The binder covered a largely nonpolar surface of a STAS domain-containing protein from Limnobacter, formed by neighbouring helices and their adjoining loops and bordered by a few charged side chains. Nothing was measured: the structures were computed, and every statement about binding was inferred from them.

Target sequence: MITLDEKDNVLQAQVQAKVIDAKTAGLVRETLMEHVPRCRRFILDLQLCQLVDSGGLAGVVMLLKGMNANQCELVLCNLNKPVTSLFQLTRMDRLFKIEADVPAAQAYFKAQA

Starting binder sequence: MSEVDELLEVFKDNLSDEEYKIIKRFFYYDGGPDEEDLKFILKLLFDEYKNDERFVKVWRKINQ

The two are predicted to dock like this:
């Protein structure tokens, strides 16, 4: 369901689901929060995601809130056009740091160091 | 007619056909947002649509 790769103190997670619903978002949150506070920088790679439903969106917001509460940073990347449009239409682009791809997300964290 | 249906009329008038399809699918997929999710989503959209009287009407119903 979730593929993890840790490099340079950044934990990269690729979600292996076409639909992010409440259950999938909960699993992502549970999996990533297991690495807190050892890891404080996270990339959530949505390359395989085709759709996010309302429960999924709420769940990803819960993940962000958990990250912020623990002084962690979360970057999303590889959103396809429909998912990007959904985030813009629901104003989630104001809440999340979104980069085009994994290298851009990694560069974002490297620039802050 | 539900609050969701009223909101979709607002979106239909303000979005392109493709944007409307995306947000319509979001609101209807697997039963759509529950009441708490809807409140959260409307909070995020308020600044965008606060000048649309239909949106404000739904906003008031949900947040009373």
């Amino acid at each position: 369901m979730i593929t993890l790769d840790e490099k340079d103190n950044v934990l990269q997670a690729q979600v292996q689901a076409k639909v992010i619903d409440a259950k999938t978002a909960g699993l992502v949150r549970e999996t990533l929060m297991e690495h807190v506070p050892r890891c404080r920088r996270f990339i959530l790679d949505l390359q395989l995601c085709q759709l996010v439903d309302s429960g999924g969106l709420a769940g990803v917001v819960m993940l962000l809130k958990g990250m912020n509460a623990n002084q962690c940073e979360l970057v999303l990347c590889n959103l396809n056009k429909p998912v990007t449009s959904l985030f813009q239409l629901t104003r989630m682009d104001r809440l999340f740091k979104i980069e085009a791809d994994v290298p851009a997300a990694q560069a974002y964290f490297k620039a802050q160091a | 007619m539900s609050e969701v249906d009223e909101l979709l009329e607002v979106f239909k008038d303000n979005l392109s056909d493709e944007e409307y399809k995306i947000i319509k699918r979001f609101f209807y997929y697997d039963g759509g947002p529950d009441e708490e999710d809807l409140k959260f989503i409307l909070k995020l959209l308020f600044d965008e649509y606060k000048n649309d009287e239909r949106f404000v009407k739904v906003w008031r119903k949900i947040n009373q």

The starting binder met this surface mainly through its second and third helices and nearby loops. Each design was made from, and compared with, the best so far, termed the current lead. All replacements were in the binder.

The L15E, E19D, L45E variant was predicted to bind far worse than the starting design. Binder L15 and E19 had rested against target L89, and binder L45 against target T90, but the variant could not be placed reliably. Putting carboxylates where leucines had met uncharged surface was a plausible cause, although the replacements could not be judged separately.

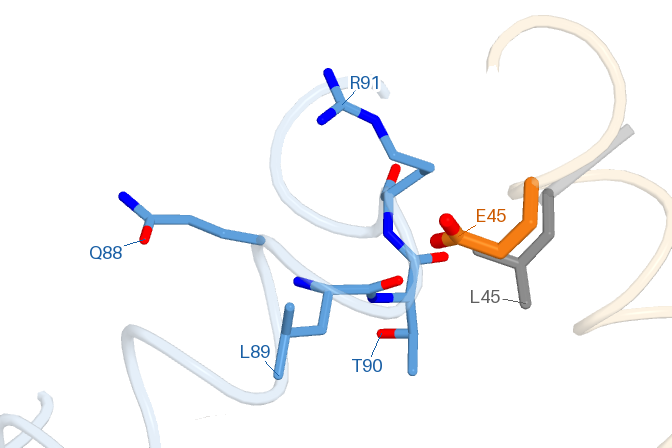
L45E near target Q88, L89, T90 and R91, overlaid on the earlier pose, with the old side chain gray, the new one orange and target residues blue. These views use one predicted model apiece and draw its polar contacts as dashes; the discussion ignores those that don't recur across predictions.

The predicted affinity of the F26V variant came out far behind that of the current lead. The binder's F26 ring, in the second helix, had lain against target D53, S54, L57 and L86. No dependable binding mode was found with valine, which was probably too short to fill that space.

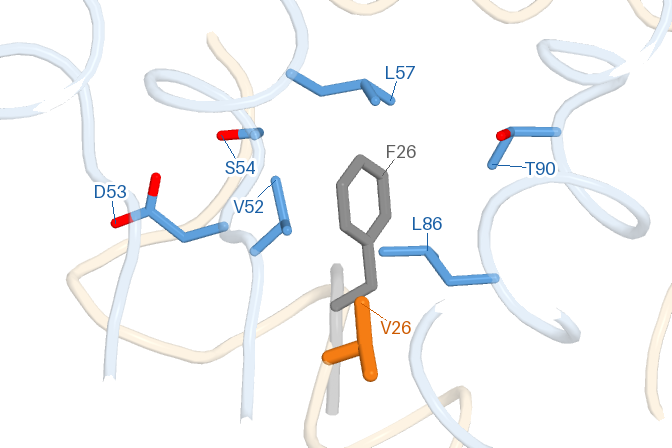
F26V overlaid on the earlier pose, with target D53, S54, L57 and L86.

With I23M, modelled binding improved. In the second helix, isoleucine had touched target L89, whereas the longer, more flexible methionine also reached T90, which may have given a closer nonpolar fit. Elsewhere, binder I41 met target S54, binder L45 left target T90, and binder D30 no longer lay near the like-charged target D53. This design became the current lead.

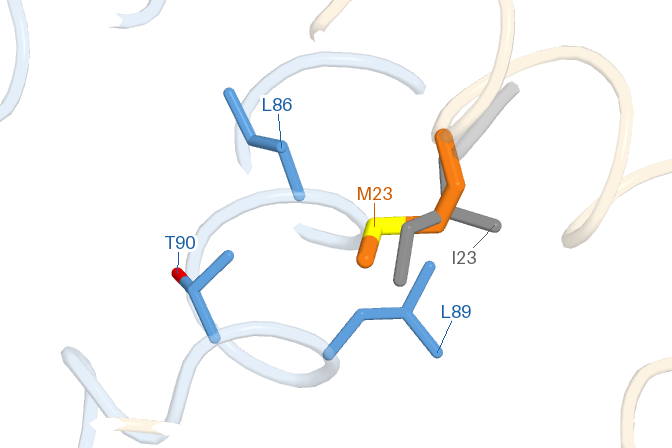
I23M beside target L86, L89 and T90.

The F26Y variant was expected to bind the target worse. Tyrosine kept the contacts with target D53, S54, L57 and L86 but lost the one that phenylalanine made with T90 in the current lead. Binder I41 moved from target S54 to T90, which binder L45 also touched. The added hydroxyl may have been awkward to accommodate in a mostly nonpolar recess, and phenylalanine was kept.

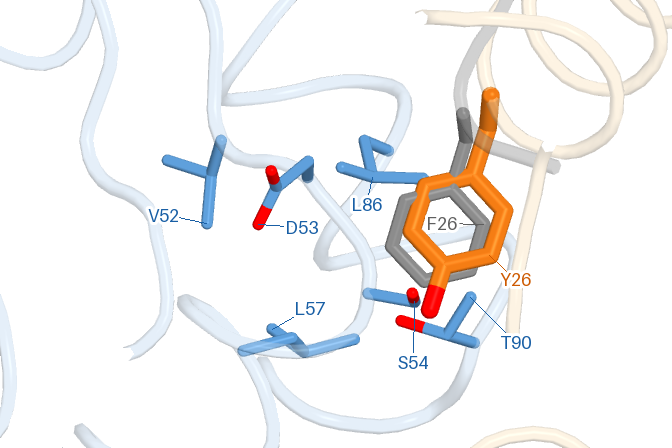
F26Y among target D53, S54, L57, L86 and T90.

For R25K, Y29F and F40W together, computed affinity fell far behind. Binder R25 had contacted target L51, binder Y29 had touched target V19, L51 and D53, and binder F40 had covered target A58 and V61. The variant's position on the target was uncertain. Each replacement preserved chemical class, but the larger indole, the missing hydroxyl or the lost guanidinium could each have disturbed the fit.

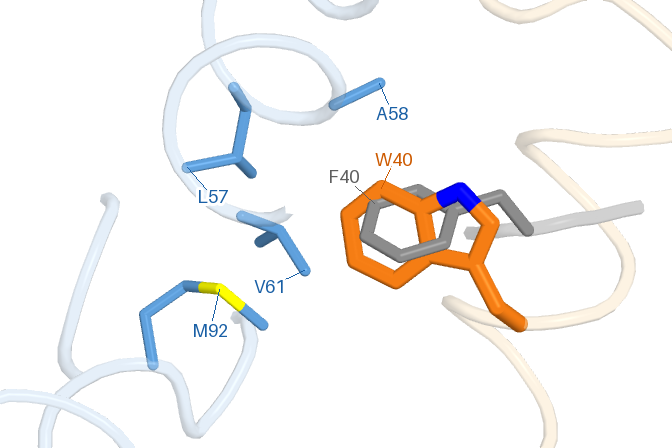
F40W near target L57, A58, V61 and M92.

With L15W, I22L and I41E, modelled binding worsened greatly, and no trustworthy complex emerged. Binder L15, I22 and I41 had met target L89, L86 and S54, respectively. The design added bulk, moved a side-chain branch and put a charge at a nonpolar position, so no single cause could be identified.

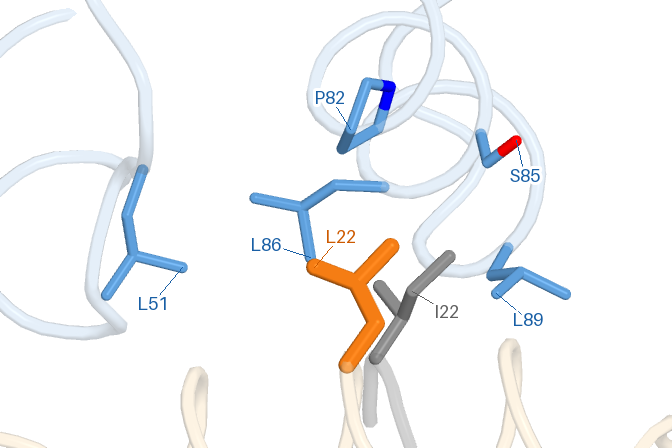
I22L near target P82, S85, L86 and L89.

The E19R variant was predicted to bind better. Like glutamate, arginine at this second-helix position lay along target L89, but it also formed a hydrogen bond to target Q88. Binder D37 meanwhile gained a hydrogen bond to the backbone of target G55. A long side chain with a positive tip appeared to suit this edge of the site, and the design became the current lead.

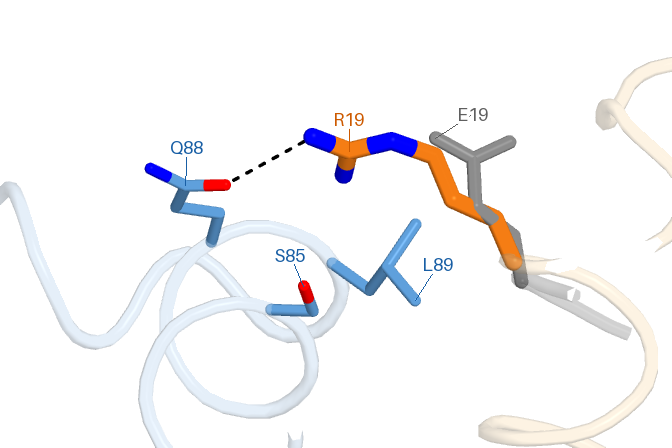
E19R beside target S85, Q88 and L89.

The expected affinity of the R19E, F26V, N51D variant came out far behind, with its placement unresolved. It gave up the arginine that had engaged target Q88 and L89, and the ring that had touched target V52, D53, S54, L57 and L86. Binder N51, in a loop, had made no consistent contact. The earlier result with F26V alone suggested that losing the ring could have been sufficient.

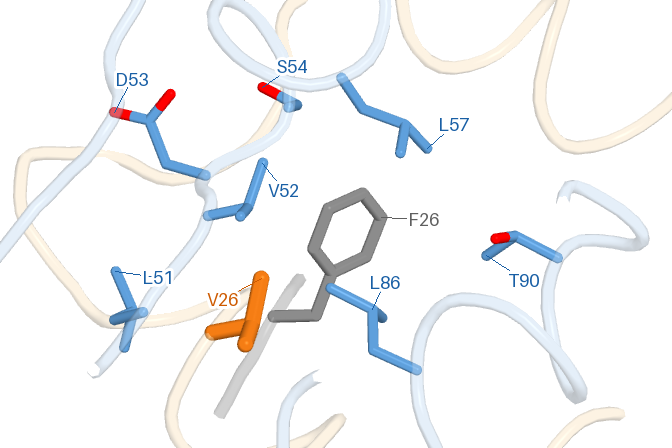
F26V overlaid on the earlier pose, with target V52, D53, S54, L57 and L86.

With R19K, predicted binding held about level. Lysine kept the contact with target L89 but made no hydrogen bond to Q88. That bond therefore seemed dispensable, and arginine's advantage over glutamate may have come from the length or positive charge that lysine shares. The current lead retained arginine.

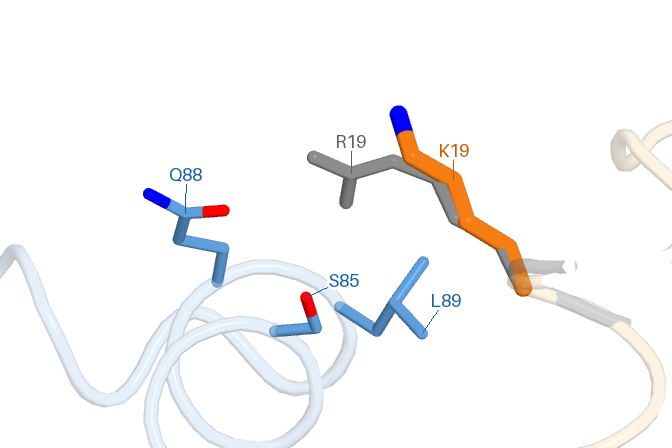
R19K beside target S85, Q88 and L89.

The I22T, D37M, E48D variant was computed to bind better and became the current lead. Threonine preserved isoleucine's contacts with target L86 and L89, and binder position 48 only grazed target R91 with either acid. In the third helix, binder D37 had touched target S54 and hydrogen-bonded to G55, whereas methionine lay against L57 and A58. Extra nonpolar coverage was a plausible benefit, but D37M was not tested alone.

The surroundings also shifted. Binder G32 gained a backbone hydrogen bond to target S54, which binder P33 now touched, and binder F40 exchanged target A58 for M92. Binder R19 lost its bond to target Q88, and binder Y29 left target V19.

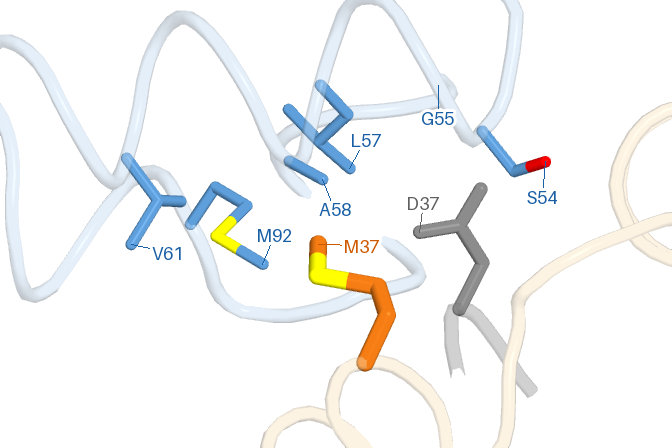
D37M among target S54, G55, L57, A58 and V61.

The modelled affinity of the F26I, P33V, L44I variant came out far behind, and its binding mode could not be established. Besides the binder's ring at position 26, it removed the loop proline next to target S54 and the leucine that had met target R91, M92 and L95. Isoleucine probably filled the ring's space poorly, as inferred for valine, although a looser loop or an altered third helix could have contributed.

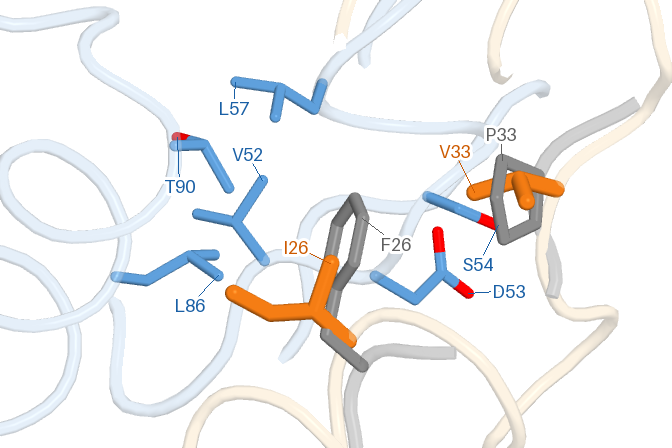
F26I and P33V overlaid on the earlier pose, with target D53, S54, L57 and L86.

When F26V alone was applied to the current lead, predicted binding again worsened greatly. Here the contacts could be compared: valine touched only target L86, giving up D53, S54 and L57, and binder L15 also lost target L89. This supported the inference that a small side chain could not span the recess.

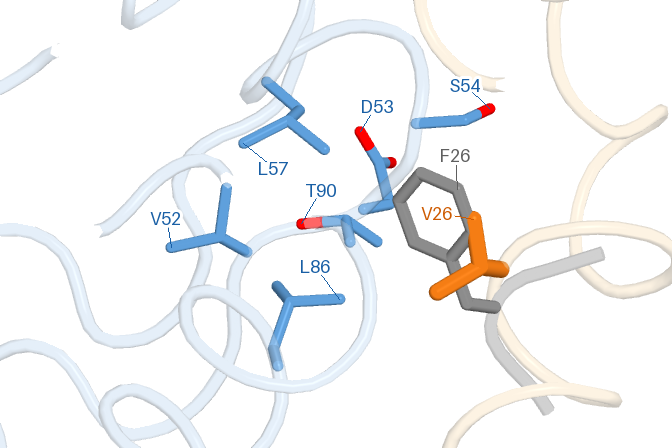
F26V among target D53, S54, L57 and L86.

The F26R variant was expected to bind far worse, and it found no reliable position on the target. Arginine had ample length and could in principle have paired with target D53, but it replaced the flat ring against L57 and L86 with a flexible, charged chain. Taken with the other replacements here, this suggested a need for both size and nonpolar character.

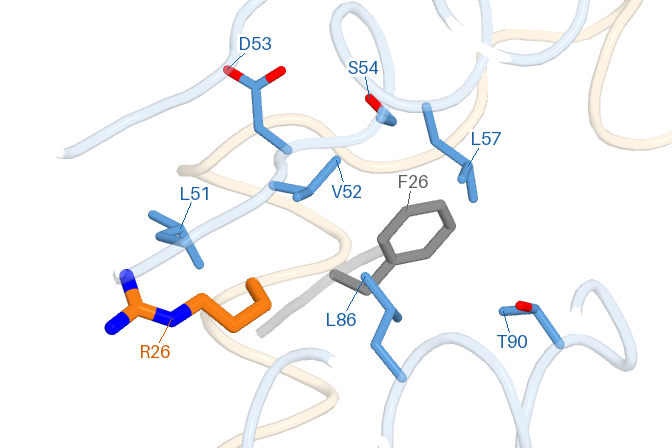
F26R overlaid on the earlier pose, with target D53, S54, L57 and L86.

For L15H, I41T and L45F together, computed affinity fell far behind. Binder L15 had rested on target L89 and binder L45 on target T90, while binder I41 had only brushed target M92. The modelled complex was too uncertain to show whether added polarity at positions 15 and 41 or added bulk at 45 was responsible.

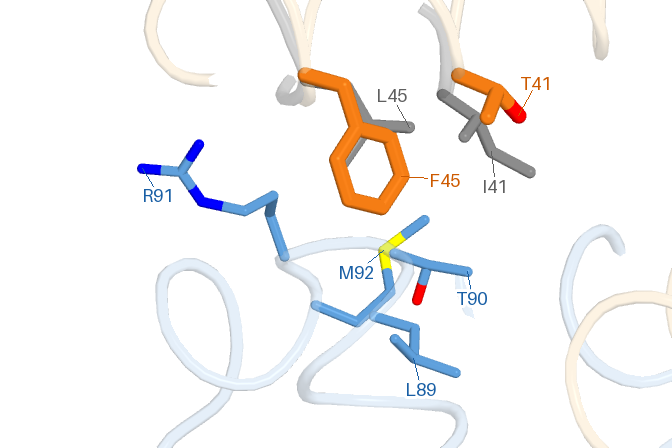
L45F and I41T near target L89, T90, R91 and M92.

With L45F alone, modelled binding also worsened greatly, so this replacement could have accounted for the preceding result. Phenylalanine touched target T90 just as leucine had, and the contacts did not explain the loss. A rigid ring may have fitted poorly at this point on the third helix.

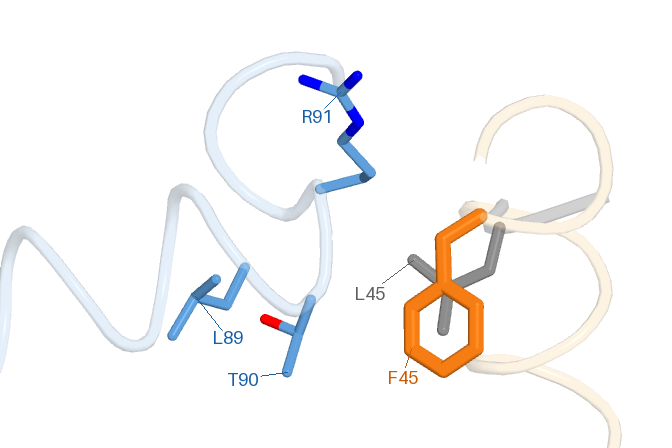
L45F beside target L89, T90 and R91.

The T22I variant was predicted to bind better and became the current lead. Both side chains touched target L86 and L89, but isoleucine offered these leucines more hydrocarbon and no hydroxyl, which probably suited them. Binder R25 also regained contact with target L51. Because this restored the original residue, the earlier gain from I22T, D37M and E48D evidently arose from one or both of the latter two.

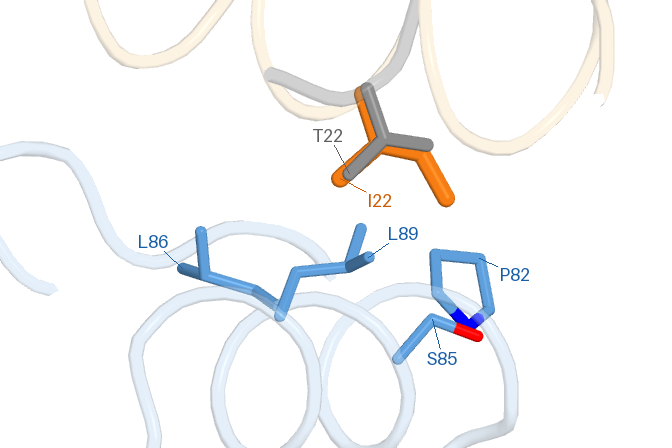
T22I beside target P82, S85, L86 and L89.

This design was the best overall. It carried E19R, I23M, D37M and E48D and was predicted to bind far better than the starting design. In its confidently modelled interface, binder D48 formed a salt bridge with target R91.

Final binder sequence: MSEVDELLEVFKDNLSDERYKIMKRFFYYDGGPDEEMLKFILKLLFDDYKNDERFVKVWRKINQ

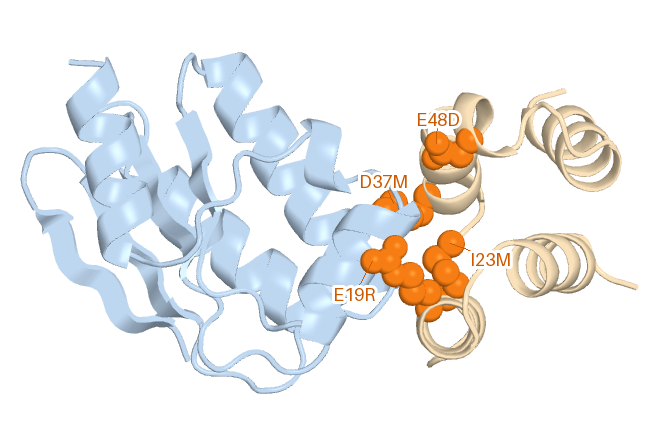
The final complex, with the target pale blue, the binder pale orange and side chains that differ from the start as orange spheres.

The predictions favored a binder with phenylalanine at position 26, set against target D53, S54, L57 and L86. Around target L86 and L89, they preferred isoleucine to threonine at binder position 22, methionine to isoleucine at 23, and arginine or lysine to glutamate at 19. On the third helix, they favored leucine at 45 beside target T90, and the combination of methionine at 37, against target L57 and A58, with aspartate at 48, near target R91. Binder L15, F40 and L44 completed the nonpolar cover over target L89, V61, M92 and L95, while binder R25, Y29, G32 and P33 lined target L51, D53 and S54. Replacements among these supporting residues were tested only in combination, so their individual requirements remained open. The clearest changes to avoid, by prediction, were a smaller or charged side chain at position 26, less severely a tyrosine there, and phenylalanine at 45.